Scientist: The target is the alkaline proteinase inhibitor from Yersinia ruckeri, and the binder is an antibody Fv.

Target sequence: SSLVLPKVGDLSGQWQLQLNVSGAKICDIELKNTPITPDLIWHASGDTDCLSQLLGSAPQGWRPTPDGIMLTDETGSAVAFFERAQNGYENTLPDDAGVIVLRRVQE

Starting design: VH: EVQLVESGGGLVQPGGSLKLSCAASGFTFSNKGMNWVRQAPGKGLEWVARIWGKADNYDTYYADSVKDRFTISRDDSKNTAYLQMNNLKTEDTAVYYCARPYYAGKDLYSYWGQGTLVTVSS VL: QTVVTQEPSLTVSPGGTVTLTCGSSTGAVGYEYEANWVQQKPGQAPRGLIGSFTDRASGTPARFSGSLLGGKAALTLSGVQPEDEAEYYCLLDSVNYMVFGGGTKLTVL

Folding the sequences together gives this model.
Amino acid sequence: SSLVLPKVGDLSGQWQLQLNVSGAKICDIELKNTPITPDLIWHASGDTDCLSQLLGSAPQGWRPTPDGIMLTDETGSAVAFFERAQNGYENTLPDDAGVIVLRRVQE
Amino acid sequence: EVQLVESGGGLVQPGGSLKLSCAASGFTFSNKGMNWVRQAPGKGLEWVARIWGKADNYDTYYADSVKDRFTISRDDSKNTAYLQMNNLKTEDTAVYYCARPYYAGKDLYSYWGQGTLVTVSS
Amino acid sequence: QTVVTQEPSLTVSPGGTVTLTCGSSTGAVGYEYEANWVQQKPGQAPRGLIGSFTDRASGTPARFSGSLLGGKAALTLSGVQPEDEAEYYCLLDSVNYMVFGGGTKLTVL
């Protein structure tokens, strides 16, 4: 077993969020390397209207966790959590309402 | 409603074996890391083992105290995690919980079962 | 592997404020760990209170708040009630292990 917690620098960069249904809008988000709270919360920014519609509020922060990526408000409270999955990071909605996928933008 | 239900506990002699089950319901199981945590009578909580989900190739980790004696596994088609306990010792006597201490997002729950008692005694 | 240290016991008057701390033997607690707080009353299963350092689990009263203070996870109870008398465990959750502290017995007098 060799699973290792990714570093902030490994996960920072340009990402996209999309509900996994046909025709769903893609929301851009940047996970920044700039801290809000040292050693705990880093800045996130992106398409505020798109992210608010998709997630219920636009995240202002993020951090890695042992099992995924947490998007947060500026105080560190969870906005949405994305577990490691085969197709990137996923937030599985209850009652088969779908899956929101967080994926890195390839340059 | 999220539920975790442990079963399979009982009385066993030292050197014996038991297999515990943790049946999960009310959430999507396959991507969740699952843990066994135990509590000996009158003692604190002690982590025992973890199995990660499919995306992490079901990687497993164990506390040193149980390494090479216990095996954690899962069957995602049954939403169930297991703990195979071999070569049991009296110090393994405890209530065994399956747990995911925190689940973030729209379901801000800590998932704990009610536990199953394992007694290792002559 | 880290050793997680908590105050063995604390006493607080009803209506008072108390802060429980959770330290790591390997240095300051940071994001490489998820810090969680768990409440346990006698004869009961553990109950999650706070996850991810600050997030209240469903049903956790607003008087409980979690934070990161001076390199330690902290649980602050403001306006303590008699029913808050319990044992409180901190756990630090990492990729390859989870470590519980020894627990803090909170007495409300």

How does the antibody sit?

Colleague: Every structure and binding effect here is computed rather than measured. Numbering is sequential along each chain, and I mark antibody residues as heavy or light.

Light Tyr31 nestles among target Leu5, Val8, Asp39, Trp42 and Pro64. Heavy Trp52 and light Val95 both meet target Leu3 and Pro66, while heavy Lys32 and Asp56 form salt bridges with target Glu83 and Arg84, respectively.

Scientist: What does light Glu32Lys do in CDR-L1?

Colleague: It is predicted to improve binding and becomes the current lead. Glutamate only grazes target Leu5, whereas lysine rests against target Val4. Closer contact with that N-terminal stretch may help, which need not imply a preference for positive charge.

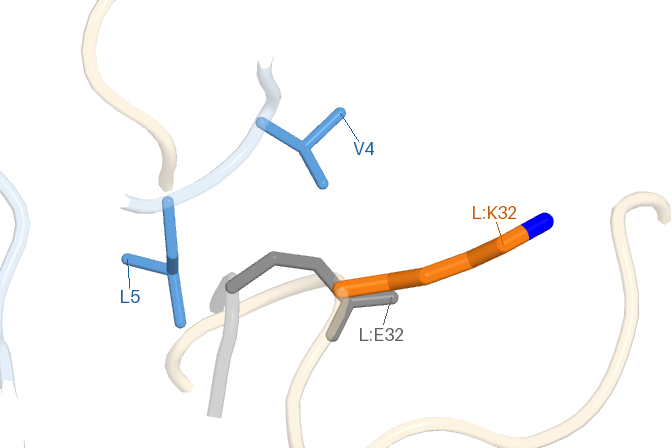
Light Glu32Lys near target Val4 and Leu5, with the old side chain gray, the new one orange and target residues blue. Here and below, any dashes link polar atoms that lie close in one sampled model; some don't hold up in repeat predictions, and the text doesn't count them.

Scientist: And heavy Trp52Tyr, in CDR-H2?

Colleague: The calculation disfavors it. Tryptophan lies against target Pro66 and Asp67, while tyrosine meets target Leu3 instead, and the salt bridge from heavy Arg100 to target Asp67 disappears. The broader ring probably covers that loop better, and it stays.

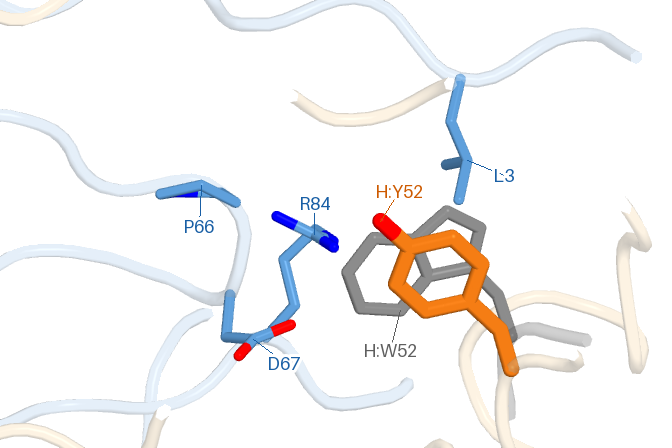
Heavy Trp52Tyr with target Leu3, Pro66, Asp67 and Arg84.

Scientist: What about heavy Ala104Asp with light Thr54Ile?

Colleague: The pair is slightly favored by the calculation and carried forward. In CDR-H3, aspartate loosens alanine's contact with target Phe81. In CDR-L2, isoleucine trades hydrogen bonds to target Arg63 and Gly76 for packing against that glycine, while light Asp55 gains a salt bridge to the arginine. This trial cannot separate the two changes.

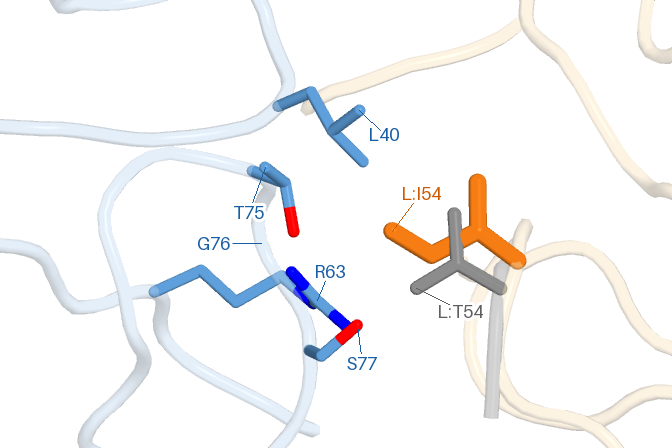
Light Thr54Ile with target Arg63, Gly76 and Ser77.

Scientist: How does light Gly30Thr fare?

Colleague: Predicted binding is essentially unchanged, so the current lead stands. Threonine settles against target Asp39, which glycine only brushes, but CDR-L3 loses contacts with target Leu3 and Pro66, perhaps offsetting the gain.

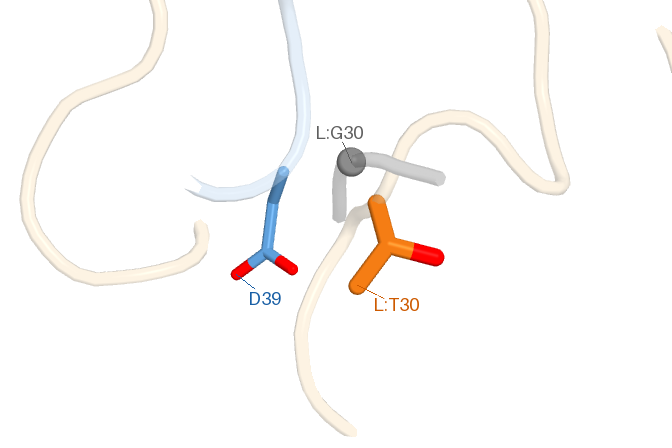
Light Gly30Thr beside target Asp39.

Scientist: And heavy Gly33Ser, in CDR-H1?

Colleague: The calculation is about neutral, and the change is not kept. Glycine has no lasting contact with the target, and serine scarcely reaches target Asp67.

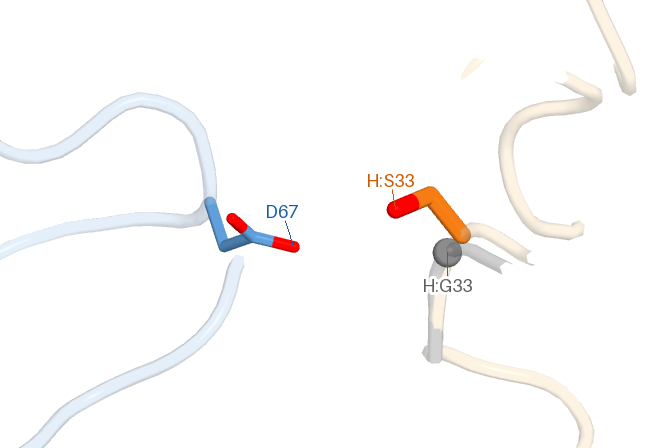
Heavy Gly33Ser beside target Asp67.

Scientist: Suppose heavy Trp52Tyr, heavy Gly105Asp and light Tyr97Gly come together?

Colleague: They are predicted to destabilize the complex greatly and are dropped. Beforehand, the tryptophan meets target Pro66 and Asp67, the glycine skims target Phe81, and the tyrosine touches target Leu3. Afterwards the antibody cannot be placed reliably, so there are no new contacts to interpret.

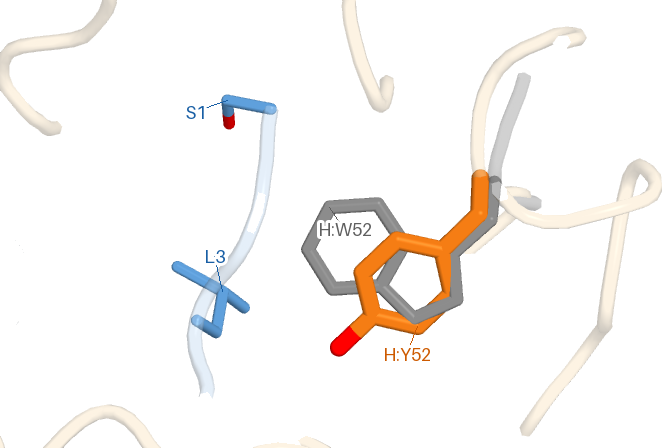
Heavy Trp52Tyr near target Ser1 and Leu3, with the old binder laid onto the new pose.

Scientist: What about heavy Leu108Phe, light Gly30Thr and light Lys32Glu?

Colleague: This set is predicted to improve binding greatly and becomes the current lead. The restored glutamate replaces lysine's backbone hydrogen bond to target Leu5 with packing there and a salt bridge to target Lys7. Threonine meets target Asp39, while heavy position 108 has no steady target contact either way.

The threonine was neutral alone, and lysine was previously favored over glutamate, so the benefit may depend on the combination or on an indirect effect of phenylalanine.

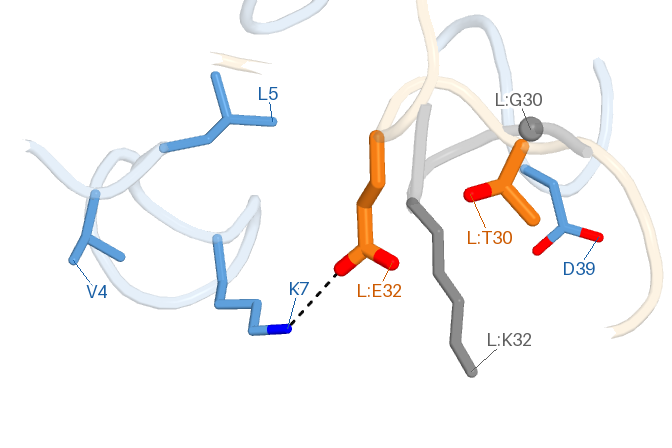
Light Lys32Glu and Gly30Thr with target Val4, Leu5, Lys7 and Asp39.

Scientist: What happens with heavy Lys106Phe, in CDR-H3?

Colleague: It is predicted to impair binding, so lysine stays. Lysine lies along target Ala78 and Val79, whereas phenylalanine moves to target Ala80, Asn91 and Leu93. Heavy Tyr103 and light Asp55 also lose target Ala78, suggesting that the new patch does not repay leaving the old one.

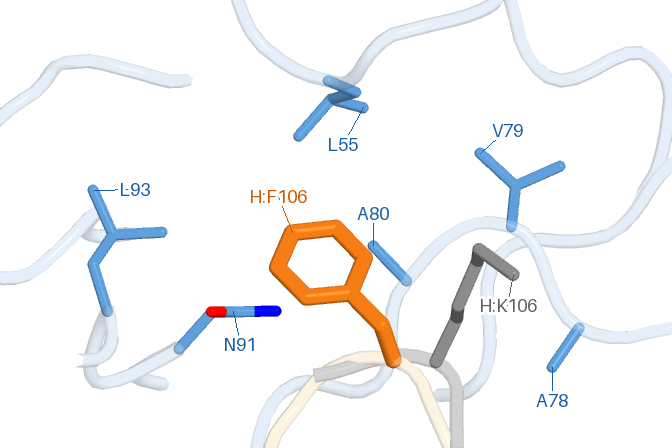
Heavy Lys106Phe with target Ala78, Val79, Ala80, Asn91 and Leu93.

Scientist: And light Ile54Thr on its own?

Colleague: The calculation strongly disfavors that reversal. Threonine hydrogen-bonds to target Ser77 instead of resting on target Gly76, and CDR-H3 loses contacts with target Ala78 and the Phe81 backbone. This isolates the value of isoleucine in the current lead, where its nonpolar bulk may help seat the neighboring loops.

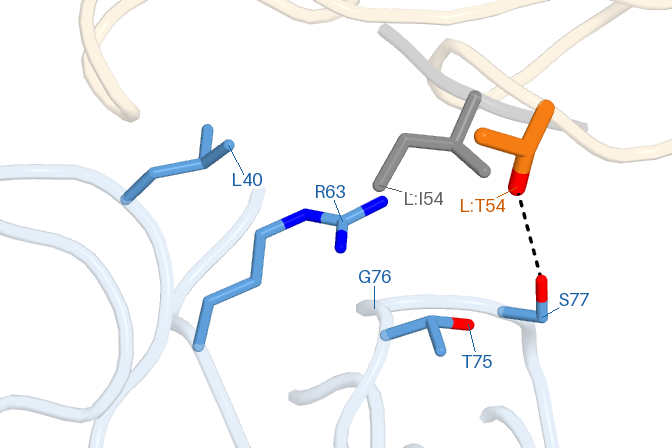
Light Ile54Thr with target Arg63, Gly76 and Ser77.

Scientist: How about light Tyr31Trp?

Colleague: A large destabilization of the complex is predicted, so tyrosine remains. Tryptophan additionally reaches target Pro6 and Lys7 but loses the hydrogen bond to the target Val8 backbone, and light Glu32 loses its salt bridge. Tyrosine's size and hydroxyl seem to suit this site better.

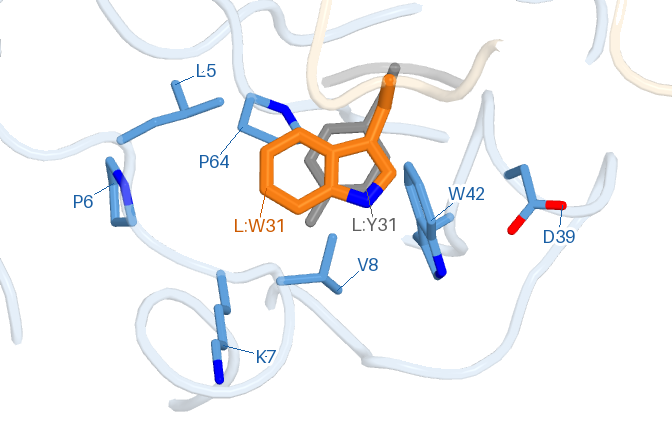
Light Tyr31Trp among target Leu5, Lys7, Val8, Asp39, Trp42 and Pro64.

Scientist: What of heavy Ala55Met with light Glu34Ile?

Colleague: Together they are predicted to impair binding severely, and neither is kept. Methionine extends from target Ala85 to Gln86, and isoleucine touches target Pro66 as glutamate does. However, heavy Trp52 leaves target Pro66 and Asp67, and heavy Gly105 loses its backbone hydrogen bond to target Phe81. Either change could be responsible.

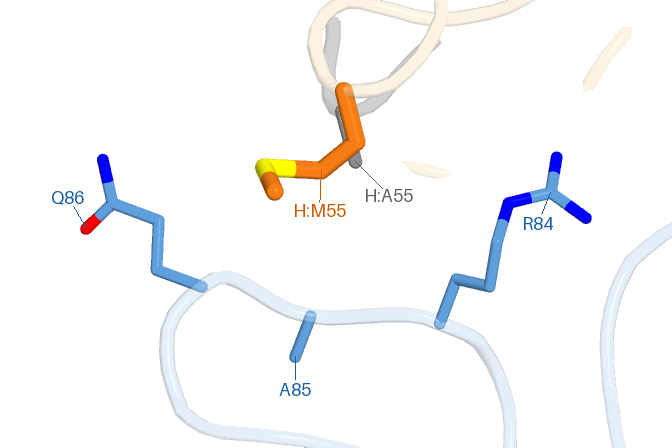
Heavy Ala55Met with target Arg84, Ala85 and Gln86.

Scientist: And light Val95Thr, in CDR-L3?

Colleague: It makes little predicted difference, so valine stays. Threonine, similar in shape, holds on to target Leu3 and Leu5 while giving up target Pro66.

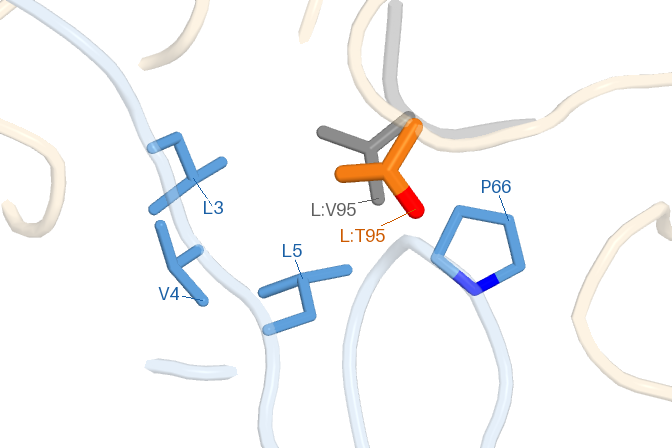
Light Val95Thr with target Leu3, Leu5 and Pro66.

Scientist: How do heavy Tyr103Thr, heavy Gly105His and light Phe53Leu fare together?

Colleague: They are heavily disfavored by the calculation and set aside. Tyrosine spans target Met70, Ala78 and Phe81, while threonine hardly reaches the last of these. Histidine loses glycine's backbone bond to target Phe81, and leucine keeps the contact with target Leu40. The CDR-H3 losses are a plausible cause, though no change is isolated.

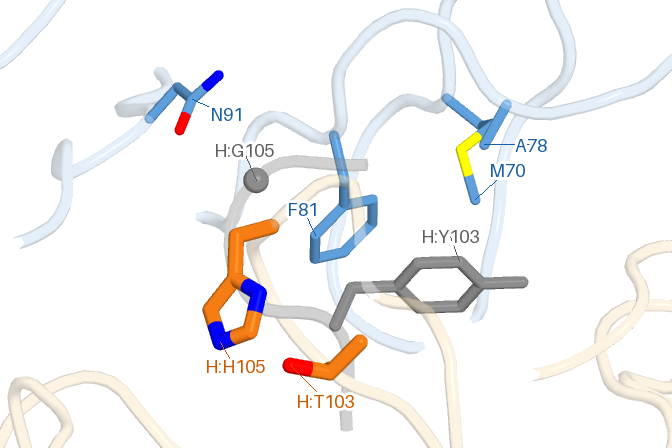
Heavy Tyr103Thr and Gly105His with target Met70, Ala78, Phe81 and Asn91.

Scientist: What does light Val95Leu do?

Colleague: It is predicted to destabilize the complex and is not adopted. Leucine keeps target Leu3 and Leu5 and loses Pro66, but so does the tolerated threonine. The difference may be shape, since valine and threonine are smaller and branch next to the backbone. Contacts with target Ala78 also slip away.

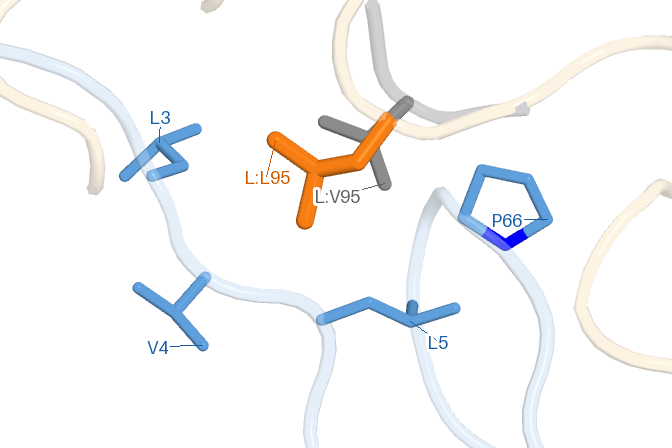
Light Val95Leu with target Leu3, Leu5 and Pro66.

Scientist: And light Thr30His with light Val95Phe?

Colleague: Predicted binding is greatly impaired, so the current lead holds. Histidine adds a hydrogen bond to target Asp39. Phenylalanine leaves valine's partners for the target Val4 backbone and Arg84, and heavy Trp52, Asp56 and Tyr61 lose contacts with target Leu3. That fits a size limit at light position 95, although histidine may contribute.

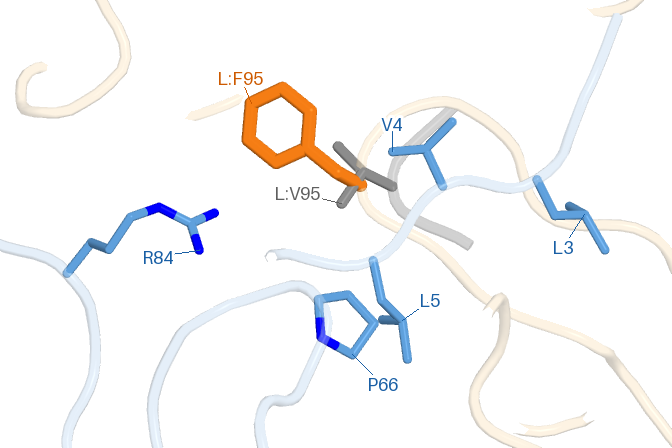
Light Val95Phe with target Leu3, Val4, Leu5, Pro66 and Arg84.

Scientist: What about light Phe53Tyr with light Asn96Arg?

Colleague: The calculation disfavors the pair, and it is dropped. Either ring meets target Leu40, and arginine hydrogen-bonds to the backbone of target Ser2 and Leu3, which asparagine only skims. But light Thr30 and Tyr31 lose target Asp39, possibly outweighing those gains.

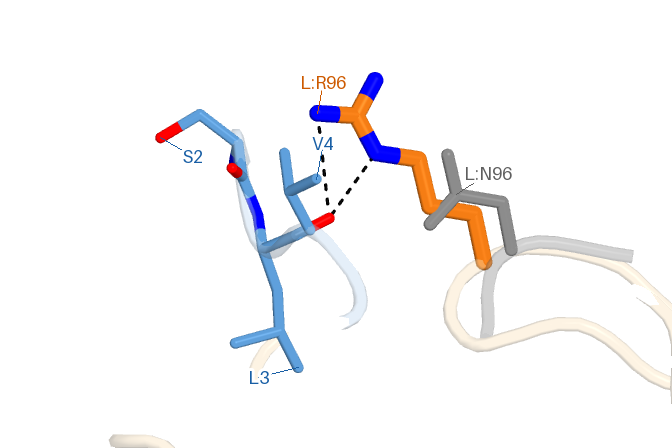
Light Asn96Arg with target Ser2, Leu3 and Val4.

Scientist: Suppose heavy Tyr109Arg joins light Thr30Gly and light Ile54Thr?

Colleague: That combination is predicted to destabilize the complex sharply and is discarded. Neither residue at heavy position 109 steadily contacts the target, glycine largely releases target Asp39, and threonine again swaps target Gly76 for Ser77. Light Ile54Thr was strongly disfavored alone, so it may explain much of this.

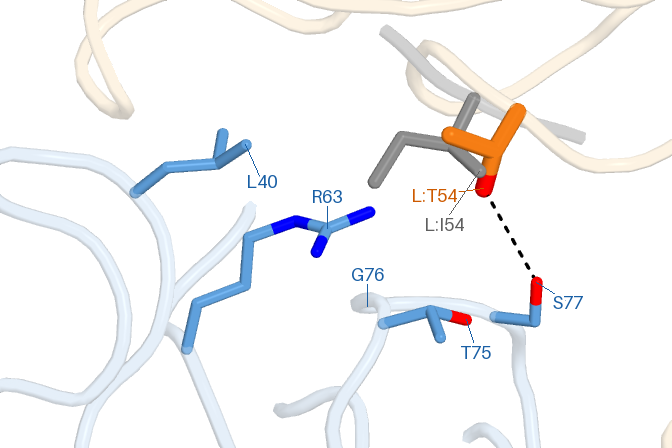
Light Ile54Thr with target Arg63, Gly76 and Ser77.

Scientist: How does heavy Tyr103Phe do?

Colleague: Removing the hydroxyl is predicted to impair binding, so tyrosine stays. The ring still covers target Met70, Ala78 and Phe81, but heavy Gly105 loses its backbone bond and heavy Lys106 leaves target Ala78 and Val79. The hydroxyl may help position CDR-H3.

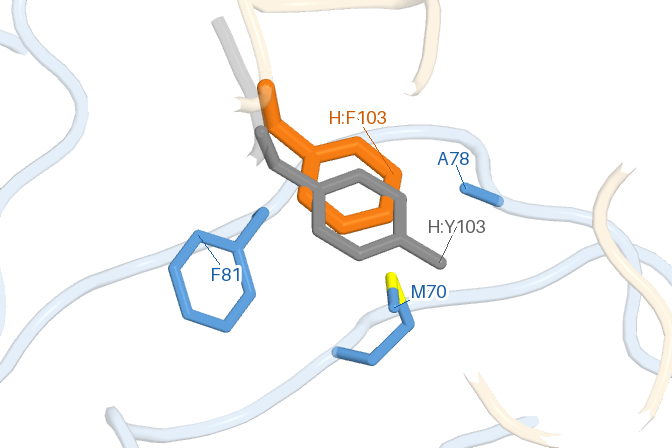
Heavy Tyr103Phe with target Met70, Ala78 and Phe81.

Scientist: And light Tyr33Gln, in CDR-L1?

Colleague: It is predicted to stabilize the complex and becomes the current lead. Neither side chain has a lasting target contact. Light Asp55 regains its salt bridge to target Arg63, but that also happens in disfavored trials, so the contacts do not explain the gain.

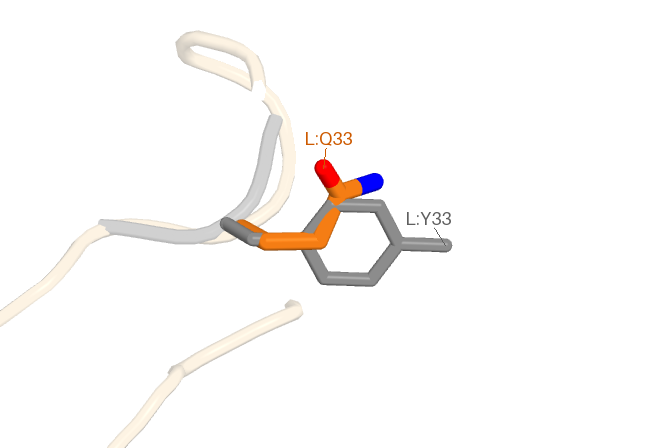
Light Tyr33Gln, with no target residue close enough to be drawn.

Scientist: Which design is best overall?

Colleague: That one, which the calculation favors far above the start. It carries heavy Ala104Asp and Leu108Phe, and light Gly30Thr, Tyr33Gln and Thr54Ile.

Final design: VH: EVQLVESGGGLVQPGGSLKLSCAASGFTFSNKGMNWVRQAPGKGLEWVARIWGKADNYDTYYADSVKDRFTISRDDSKNTAYLQMNNLKTEDTAVYYCARPYYDGKDFYSYWGQGTLVTVSS VL: QTVVTQEPSLTVSPGGTVTLTCGSSTGAVTYEQEANWVQQKPGQAPRGLIGSFIDRASGTPARFSGSLLGGKAALTLSGVQPEDEAEYYCLLDSVNYMVFGGGTKLTVL

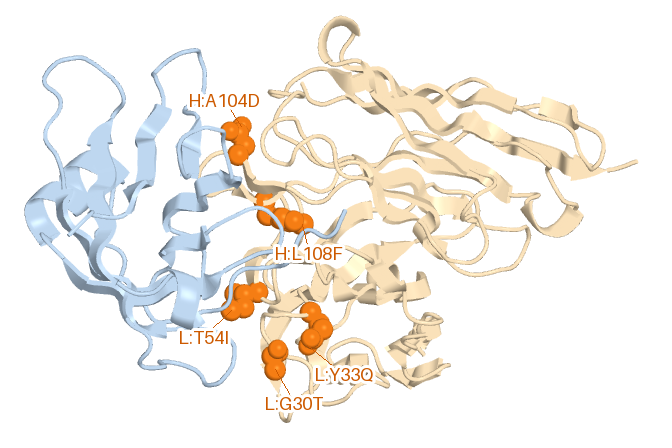
The whole final complex, with the target pale blue, the binder pale orange and side chains that differ from the start as orange spheres.

Scientist: So what does this target want from a binder?

Colleague: On the light chain, the predictions favor tyrosine at 31, bonded to the target Val8 backbone, isoleucine at 54 against target Gly76, and a small branched residue, valine or threonine, at 95 beside target Leu3 and Leu5.

On the heavy chain, they favor tryptophan at 52 over target Pro66 and Asp67, tyrosine at 103 across target Met70, Ala78 and Phe81, and lysine at 106 along target Ala78 and Val79. The best design also keeps heavy Gly105 bonded to the target Phe81 backbone, with complementary charges facing target Lys7, Arg63, Asp67, Glu83 and Arg84.

They argue against extra bulk at light 31 or 95, threonine at light 54, and trimming the aromatic side chains at heavy 52 or 103. Added contacts often accompany poorer predicted binding when established ones are lost, so judge each change across the whole interface.